# Minibinder variants against a Trichococcus HicB-like antitoxin

The target is the HicB-like antitoxin of toxin-antitoxin system domain-containing protein from Trichococcus.

Target sequence: MKILYPATFEKDGGYILVQFPDIPEAMTQGATAQEAHAKAKEVLGLALDGKQDFPEATAVDVLERKYPDKTVTLIEIDF

Starting binder: GLEQQIEELQAIIRESEQEIEENQAREARLAPRAGEAEAAAALARTIAHIKANKRLLRRQKRFLLELQRELWREENA

Structure prediction before any mutation:
Amino acid sequence: MKILYPATFEKDGGYILVQFPDIPEAMTQGATAQEAHAKAKEVLGLALDGKQDFPEATAVDVLERKYPDKTVTLIEIDF
Amino acid sequence: GLEQQIEELQAIIRESEQEIEENQAREARLAPRAGEAEAAAALARTIAHIKANKRLLRRQKRFLLELQRELWREENA
């Protein structure tokens, strides 16, 4: 089953902070965009493991308007 | 709910703590070899990674305290 949630990416102290607006406990970071993306997948899977129901995903364009200084990317995992 | 969010955040915190422990062990193995160029470069990267991970862990624990305070309010409202 493929699960998609948007994540925000922003620079923080020389690393890239990753947050999921719909799953705020899913918080991680990476030293590069590539690592941050890989870690985003890992933390999303960890945060969803054990949930009985999955929250509704916010549309990317809504988040881009809300957070104009952050990069918003859909993160997909096979769950 | 809040209880489930707290449990999931605690698991995420545990993963961050494990990564710090693994890199602290790596730092300890590299430190005696700091006079070698390759080991010195790896040591610098490991120290930087630990520092960044500790900053992330601080954010995660601050959020955990916020969730725990919110849960207390719901139970005592």

All structures and binding effects here are inferred by computation, not observed in experiments.

## E15L/E19G/N53H

E15L/E19G/N53H is predicted to make the binder far less potent than the start, with no reliable bound pose. On the binder's first helix, E15 rests against target L46 and E19 forms a salt bridge with target K39. Binder N53, on the second helix, only grazes target Q29. Glycine removes the bridge and may weaken the helix, though the swaps can't be judged separately. The start remains the working design.

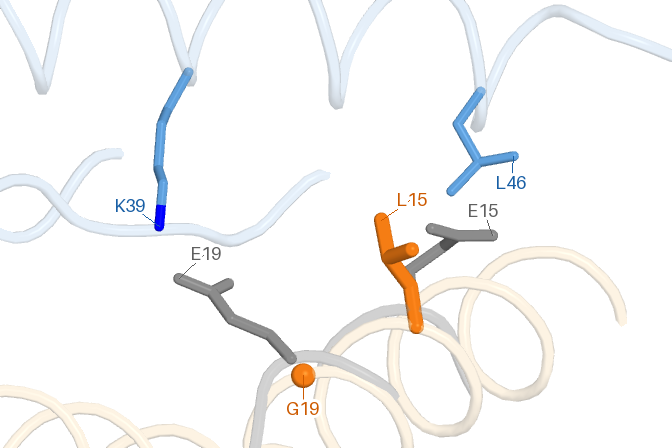
E15L/E19G overlaid on the earlier pose, with old side chains gray, new ones orange, and target K39 and L46 blue. Throughout, dashed lines are the polar contacts of just the one model drawn; the description keeps to bonds found in a majority of the models.

## L9Y/R59L

Once L9Y/R59L is made, the binder is expected to grip far more loosely. Binder L9 lies against target E25, while binder R59 pairs with target D12 and leans on target L17. Leucine can't replace that charge pair, and tyrosine may be too bulky at position 9. No convincing complex emerges to check either idea.

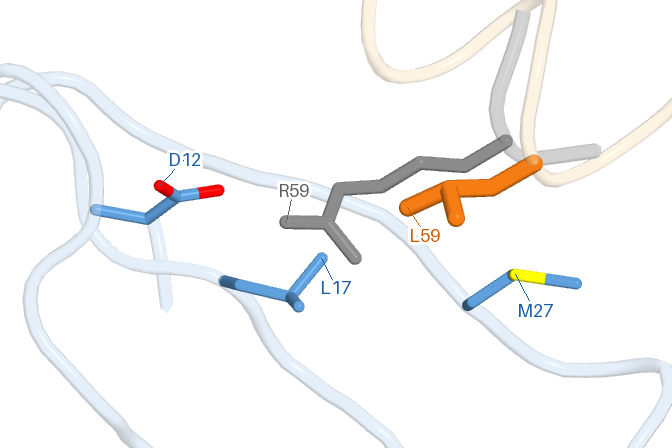
R59L beside target D12, L17 and M27.

## E8K/Q10R/H49D

The E8K/Q10R/H49D variant is a drop, with far worse predicted binding. Binder E8 has mixed surroundings, bridging to target K51 but lying near the like-charged target E25. Binder Q10 has no steady partner, and binder H49 only brushes target Y15 and K39. The variant's placement is uncertain, and these contacts don't explain so large a loss.

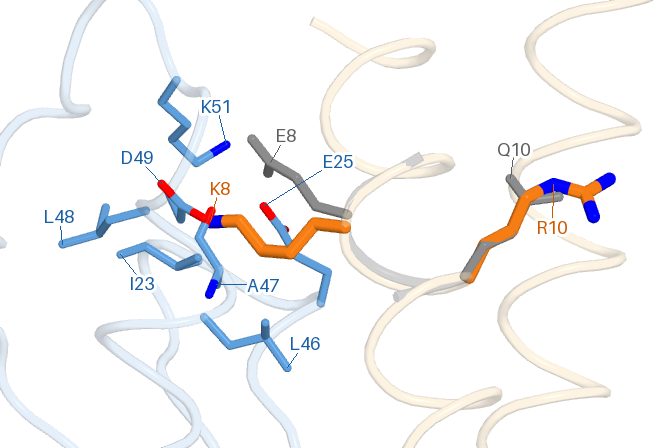
E8K/Q10R on the earlier pose, with target E25, A47, D49 and K51.

## Q5T/E19N/L56G

The binder receives Q5T/E19N/L56G. The computed outcome is a steep decline, without a dependable pose. Binder L56 normally covers target strand residues M27, T28 and Q29, and glycine would leave them bare. The other swaps put binder Q5's hydrogen bond to target E25 at risk and remove the charge facing target K39.

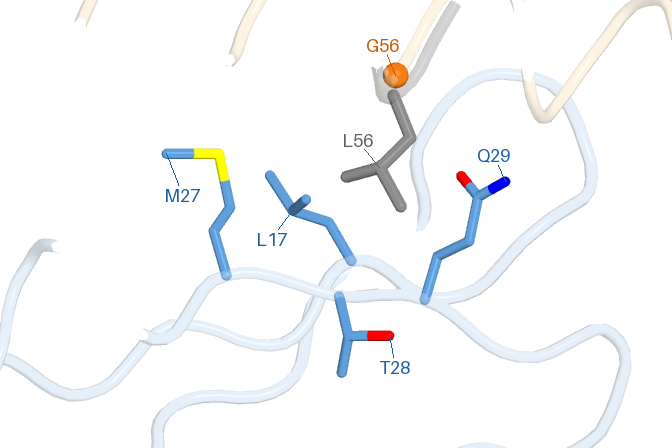
L56G on the earlier pose, opposite target M27, T28 and Q29.

## Q5A/A52N

Q5A/A52N may render the binder far less potent, according to a prediction that fails to settle on a complex. Alanine can't make binder Q5's hydrogen bond to target E25. Binder A52 sits against target Y15 with its backbone hydrogen-bonded to target Q29, an approach that may be too close for asparagine.

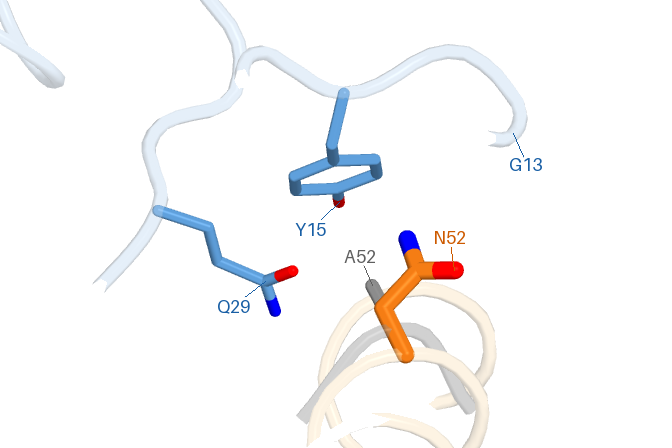
A52N on the earlier pose, near target G13, Y15 and Q29.

## Q4E/N53G

With Q4E/N53G in place, the binder is predicted to grip more tightly, and this becomes the working design. Binder position 4 loses a hydrogen bond to the backbone of target G50 but stays against target K51, where a negative charge plausibly helps. Binder G53 skims target Q29 just as asparagine did. The contacts alone don't account for the gain, and neither swap is tested by itself.

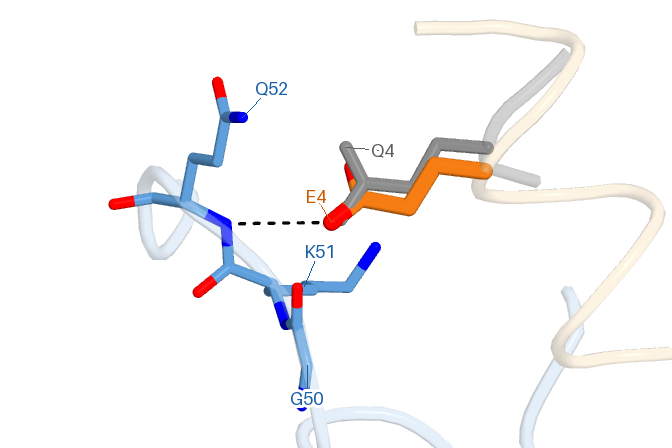
Q4E beside target G50, K51 and Q52.

## L9F/G53I

The L9F/G53I variant is one to discard: modelled binding is far worse than the working design's. Both swaps add bulk, at binder position 9 against target E25 and at position 53 beside target Q29. Crowding is a reasonable guess, but there is no trustworthy pose to confirm it.

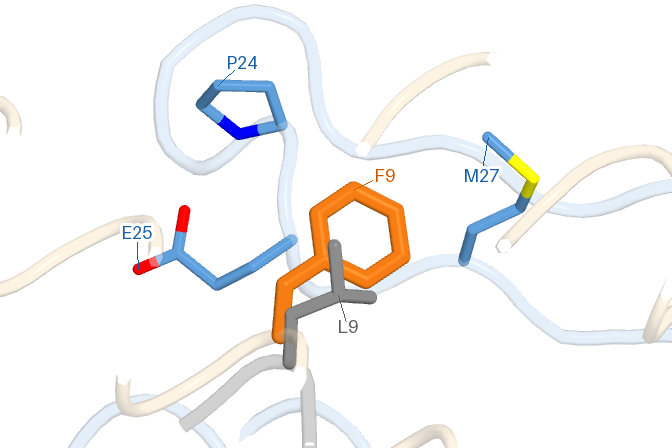
L9F with target P24, E25 and M27.

## E8Y/R55H/L56Q

The change here is E8Y/R55H/L56Q. Predicted binding falls sharply, and the docking becomes uncertain. Tyrosine gives up binder E8's salt bridge with target K51, and histidine is unlikely to match binder R55's hold on the side chain and backbone of target D12. Glutamine puts a polar amide where binder L56 meets target M27, probably a poor trade.

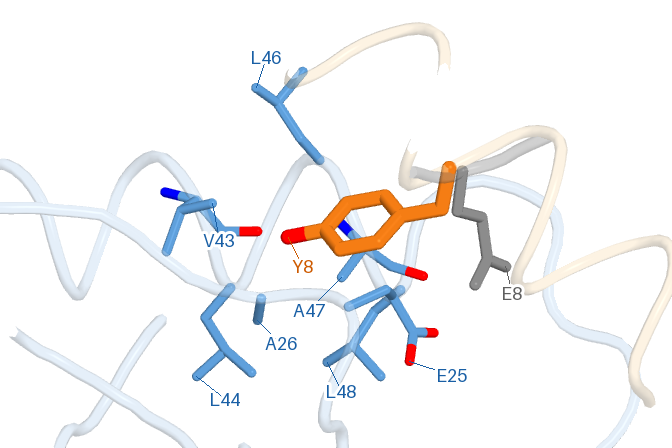
E8Y on the earlier pose, near target E25, L46 and A47.

## I12V/H49D/A52N

I12V/H49D/A52N is expected to leave the binder far less potent, with no clear binding mode. Binder I12 nestles among target E25, V43, L46 and A47, a space valine would fill less completely. Binder H49 touches and hydrogen-bonds to target Y15 in the working design, so two swaps affect that ring. A52N has now failed in two combinations, which makes it a suspect.

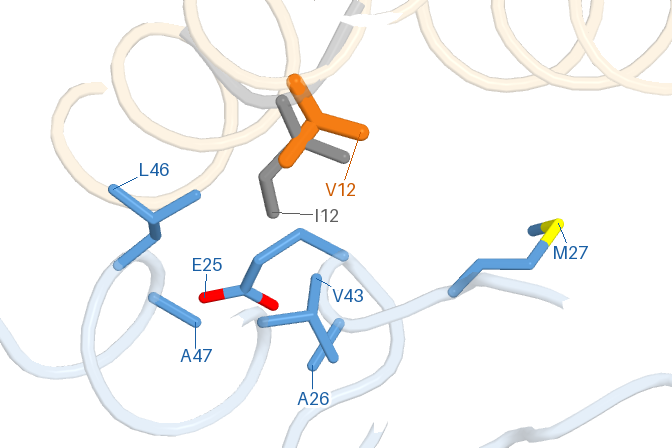
I12V on the earlier pose, among target E25, V43, L46 and A47.

## E4Y/L56Y/R59F

After E4Y/L56Y/R59F, the computed grip is far looser and the pose unresolved. The binder loses E4's negative charge beside target K51 and R59's salt bridge to target D12. Rings at binder positions 56 and 59 may also fit poorly over target L17 and M27, where leucine and arginine's flexible stem had provided the packing.

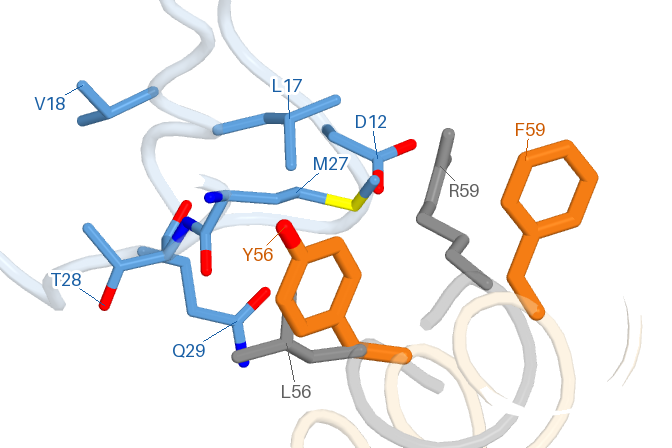
L56Y/R59F on the earlier pose, facing target D12, L17, M27 and Q29.

## A52F/Q60A

The A52F/Q60A variant goes out, as it is predicted to bind far worse and finds no definite seat. Phenylalanine probably overfills binder A52's spot against target Y15. Alanine also deletes the amide through which binder Q60 hydrogen-bonds to the backbone of target M27.

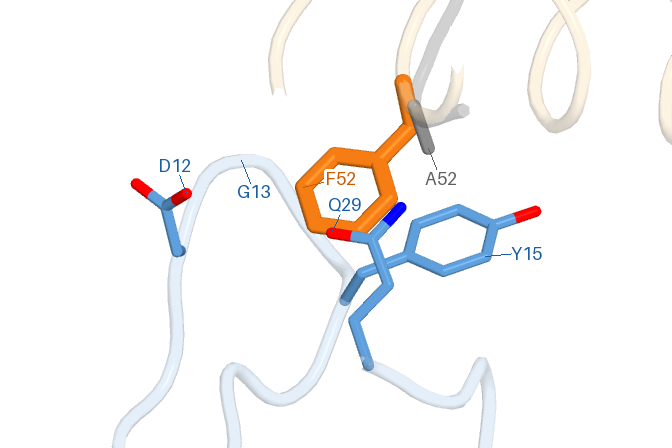
A52F on the earlier pose, next to target Y15 and Q29.

## I12E/A52R/F63P

The binder is given I12E/A52R/F63P. The modelled result is a large decline, with no credible complex. Each swap could be responsible. Glutamate brings charge to the nonpolar patch of target V43, L46 and A47, and arginine likely crowds target Y15. Proline removes binder F63's ring from target P24 and E25 and may kink the second helix.

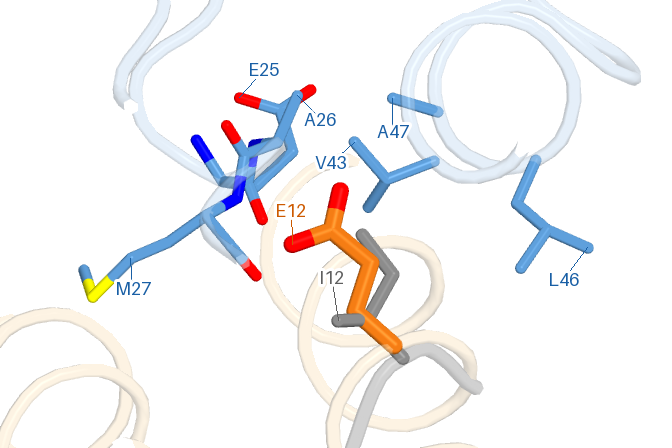
I12E on the earlier pose, with target E25, V43, L46 and A47.

## E8K/E15R/R55N

E8K/E15R/R55N is predicted to render the binder far more potent, making this the working design. Binder K8 gives up the bridge to target K51 but escapes the like-charge pairing with target E25, keeps touching target A47, and hydrogen-bonds to the backbone of target D49. Binder R15 bridges to target E42 and lies against target L46.

Against that, binder N55 loses hold of target D12, and binder E19 now lies near target E42 instead of the equally acidic E35. Better charge matching along the first helix probably outweighs the costs. Evidently E8K can be tolerated, despite the earlier E8K/Q10R/H49D result.

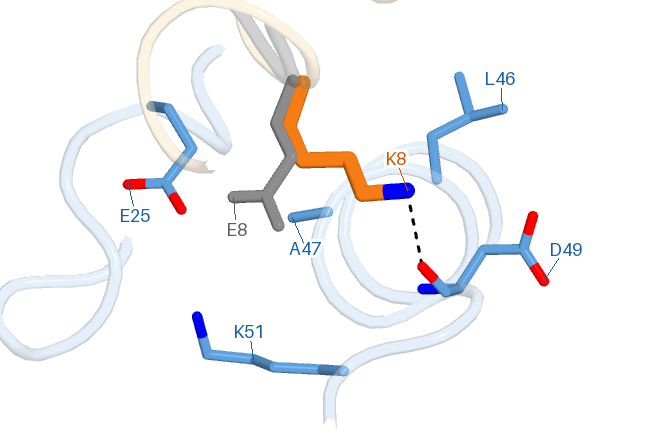
E8K with target E25, A47, D49 and K51.

## K8Y/L9F

Once K8Y/L9F is introduced, the expected grip is far looser than the working design's, and the binder can't be placed reliably. Tyrosine removes the amine that likely ties binder K8 to the backbone of target D49. Phenylalanine again puts a ring at binder position 9, where leucine may fit better against target E25.

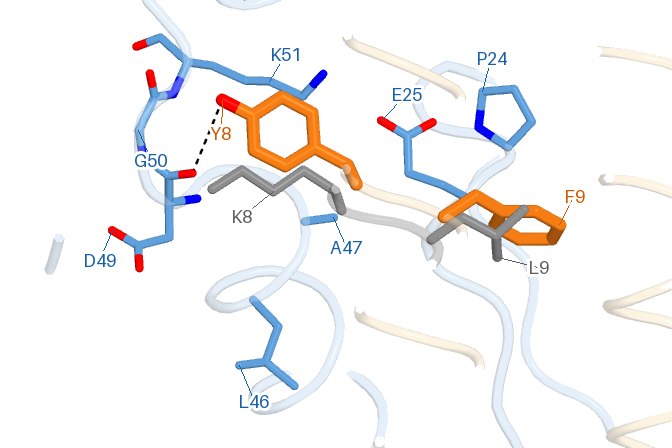
K8Y/L9F near target E25, A47 and D49.

## E4D/L9F/H49Y

The E4D/L9F/H49Y variant is a drop, computed to bind far worse. Binder D4 retains E4's current salt bridge to target K51, and binder F9 still meets target E25. Binder Y49 touches target Y15 but loses the hydrogen bonds to it.

Although binder K8 gains contact with target E25, binder I12, R59 and F63 lose their packing against target L46, M27 and E25, respectively. This suggests that swaps can keep their own neighbours while loosening the interface elsewhere.

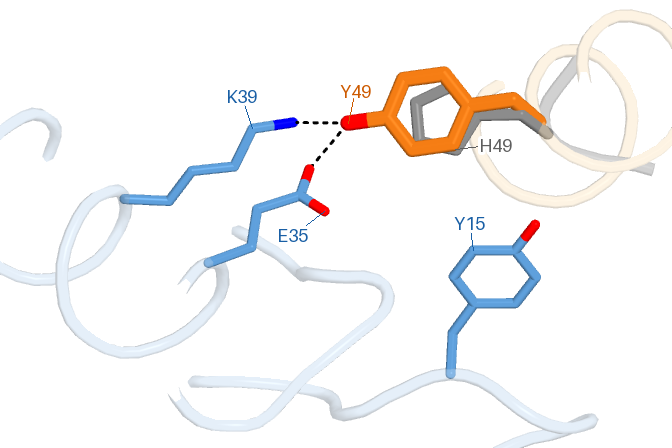
H49Y beside target Y15, E35 and K39.

## K8E/R59H

The swaps are K8E/R59H. The predicted outcome is a large decline, and the binder shifts position. Binder residue 8 leaves target A47 and D49 to hydrogen-bond with target Q19. Binder H59 meets target T28 and V43 instead of D12, L17 and M27. Binder Q5 also loses target E25, and binder I12 loses target V43 and L46. One or both positive charges may help hold the helices in register.

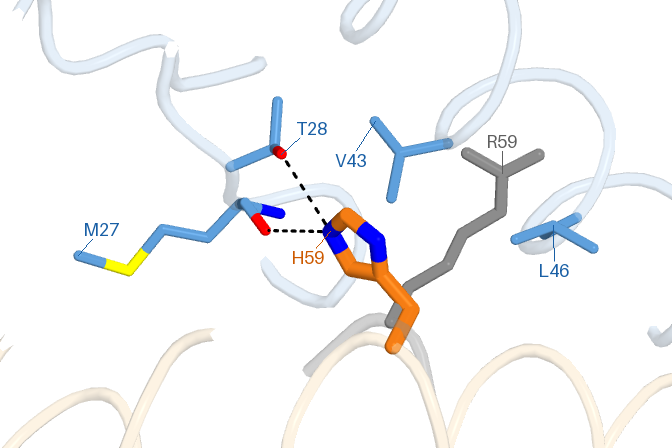
R59H with the old binder laid onto the new pose, near target M27, T28 and V43.

## Q24E/H49D/N55R

Q24E/H49D/N55R is modelled as making the binder more potent, and it becomes the working design. Binder R55 regains its salt bridge to target D12 and its hydrogen bond to that residue's backbone, the likeliest source of the gain, though not an isolated one. Binder D49 keeps hydrogen bonding to target Y15 without histidine's packing, so the earlier losses involving H49D may reflect its companion swaps. Binder position 24 has no lasting target contact before or after.

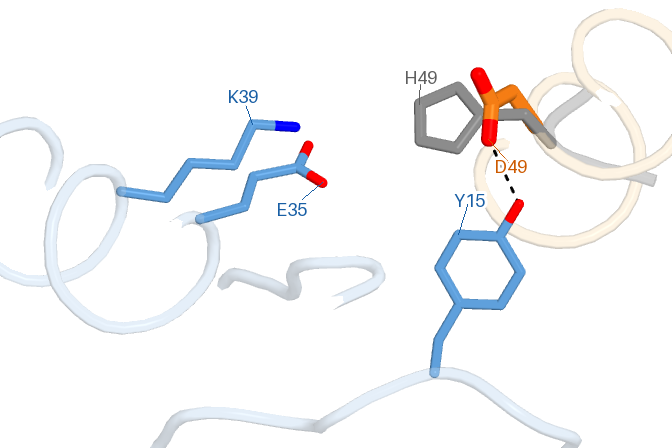
Binder swap H49D beside target Y15, E35 and K39.

## K8R/L56A/F63Y

With K8R/L56A/F63Y made, the binder is predicted to grip far more loosely and has no well-defined pose. K8R keeps the charge near target D49, and F63Y keeps a ring for target P24 and E25, though both alter shape. Alanine removes most of binder L56's reach toward target M27, T28 and Q29, making it the leading suspect.

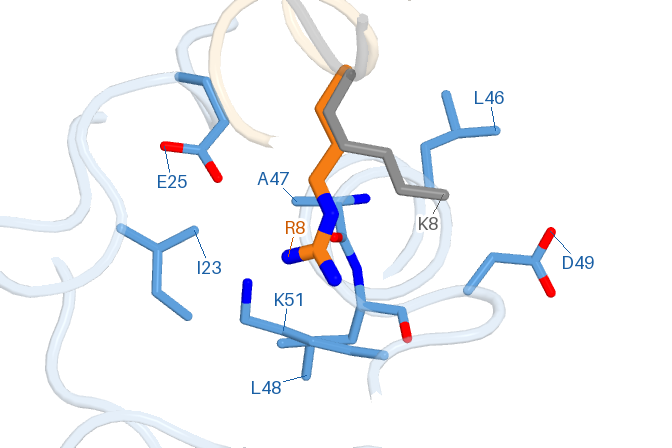
K8R on the earlier pose, near target E25, A47, D49 and K51.

## The best design: Q4E/E8K/E15R/Q24E/H49D/N53G

The working design reached with Q24E/H49D/N55R is the best overall. It has a confidently modelled interface and is predicted to bind far better than the start.

Final binder: GLEEQIEKLQAIIRRSEQEIEENEAREARLAPRAGEAEAAAALARTIADIKAGKRLLRRQKRFLLELQRELWREENA

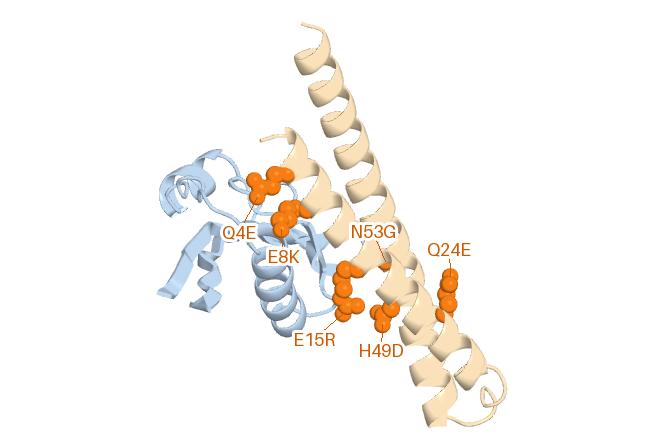
The final complex, with the target pale blue, the binder pale orange, and side chains that differ from the start as orange spheres.

## What this target wants

The predictions favor a closely fitted nonpolar core: binder I12 against target V43 and L46, binder L56 across target M27 to Q29, and binder L9 and F63 on the target loop around E25. Binder position 52 appears to need something as small as alanine beside target Y15.

Around that core they favor complementary charges, with binder E4, R15 and E19 facing target K51, E42 and K39, respectively, and binder R55 and R59 both reaching target D12. Hydrogen bonds complete the fit, from binder Q5 to target E25, binder D49 to target Y15, and binder K8 and Q60 to the target backbone at D49 and M27.

Since every variant combines swaps, the warnings are inferences. The predictions argue against aromatic rings at binder positions 8 and 9, larger residues at 52, replacing I12 or L56, and giving up the salt bridges of E19 or R59.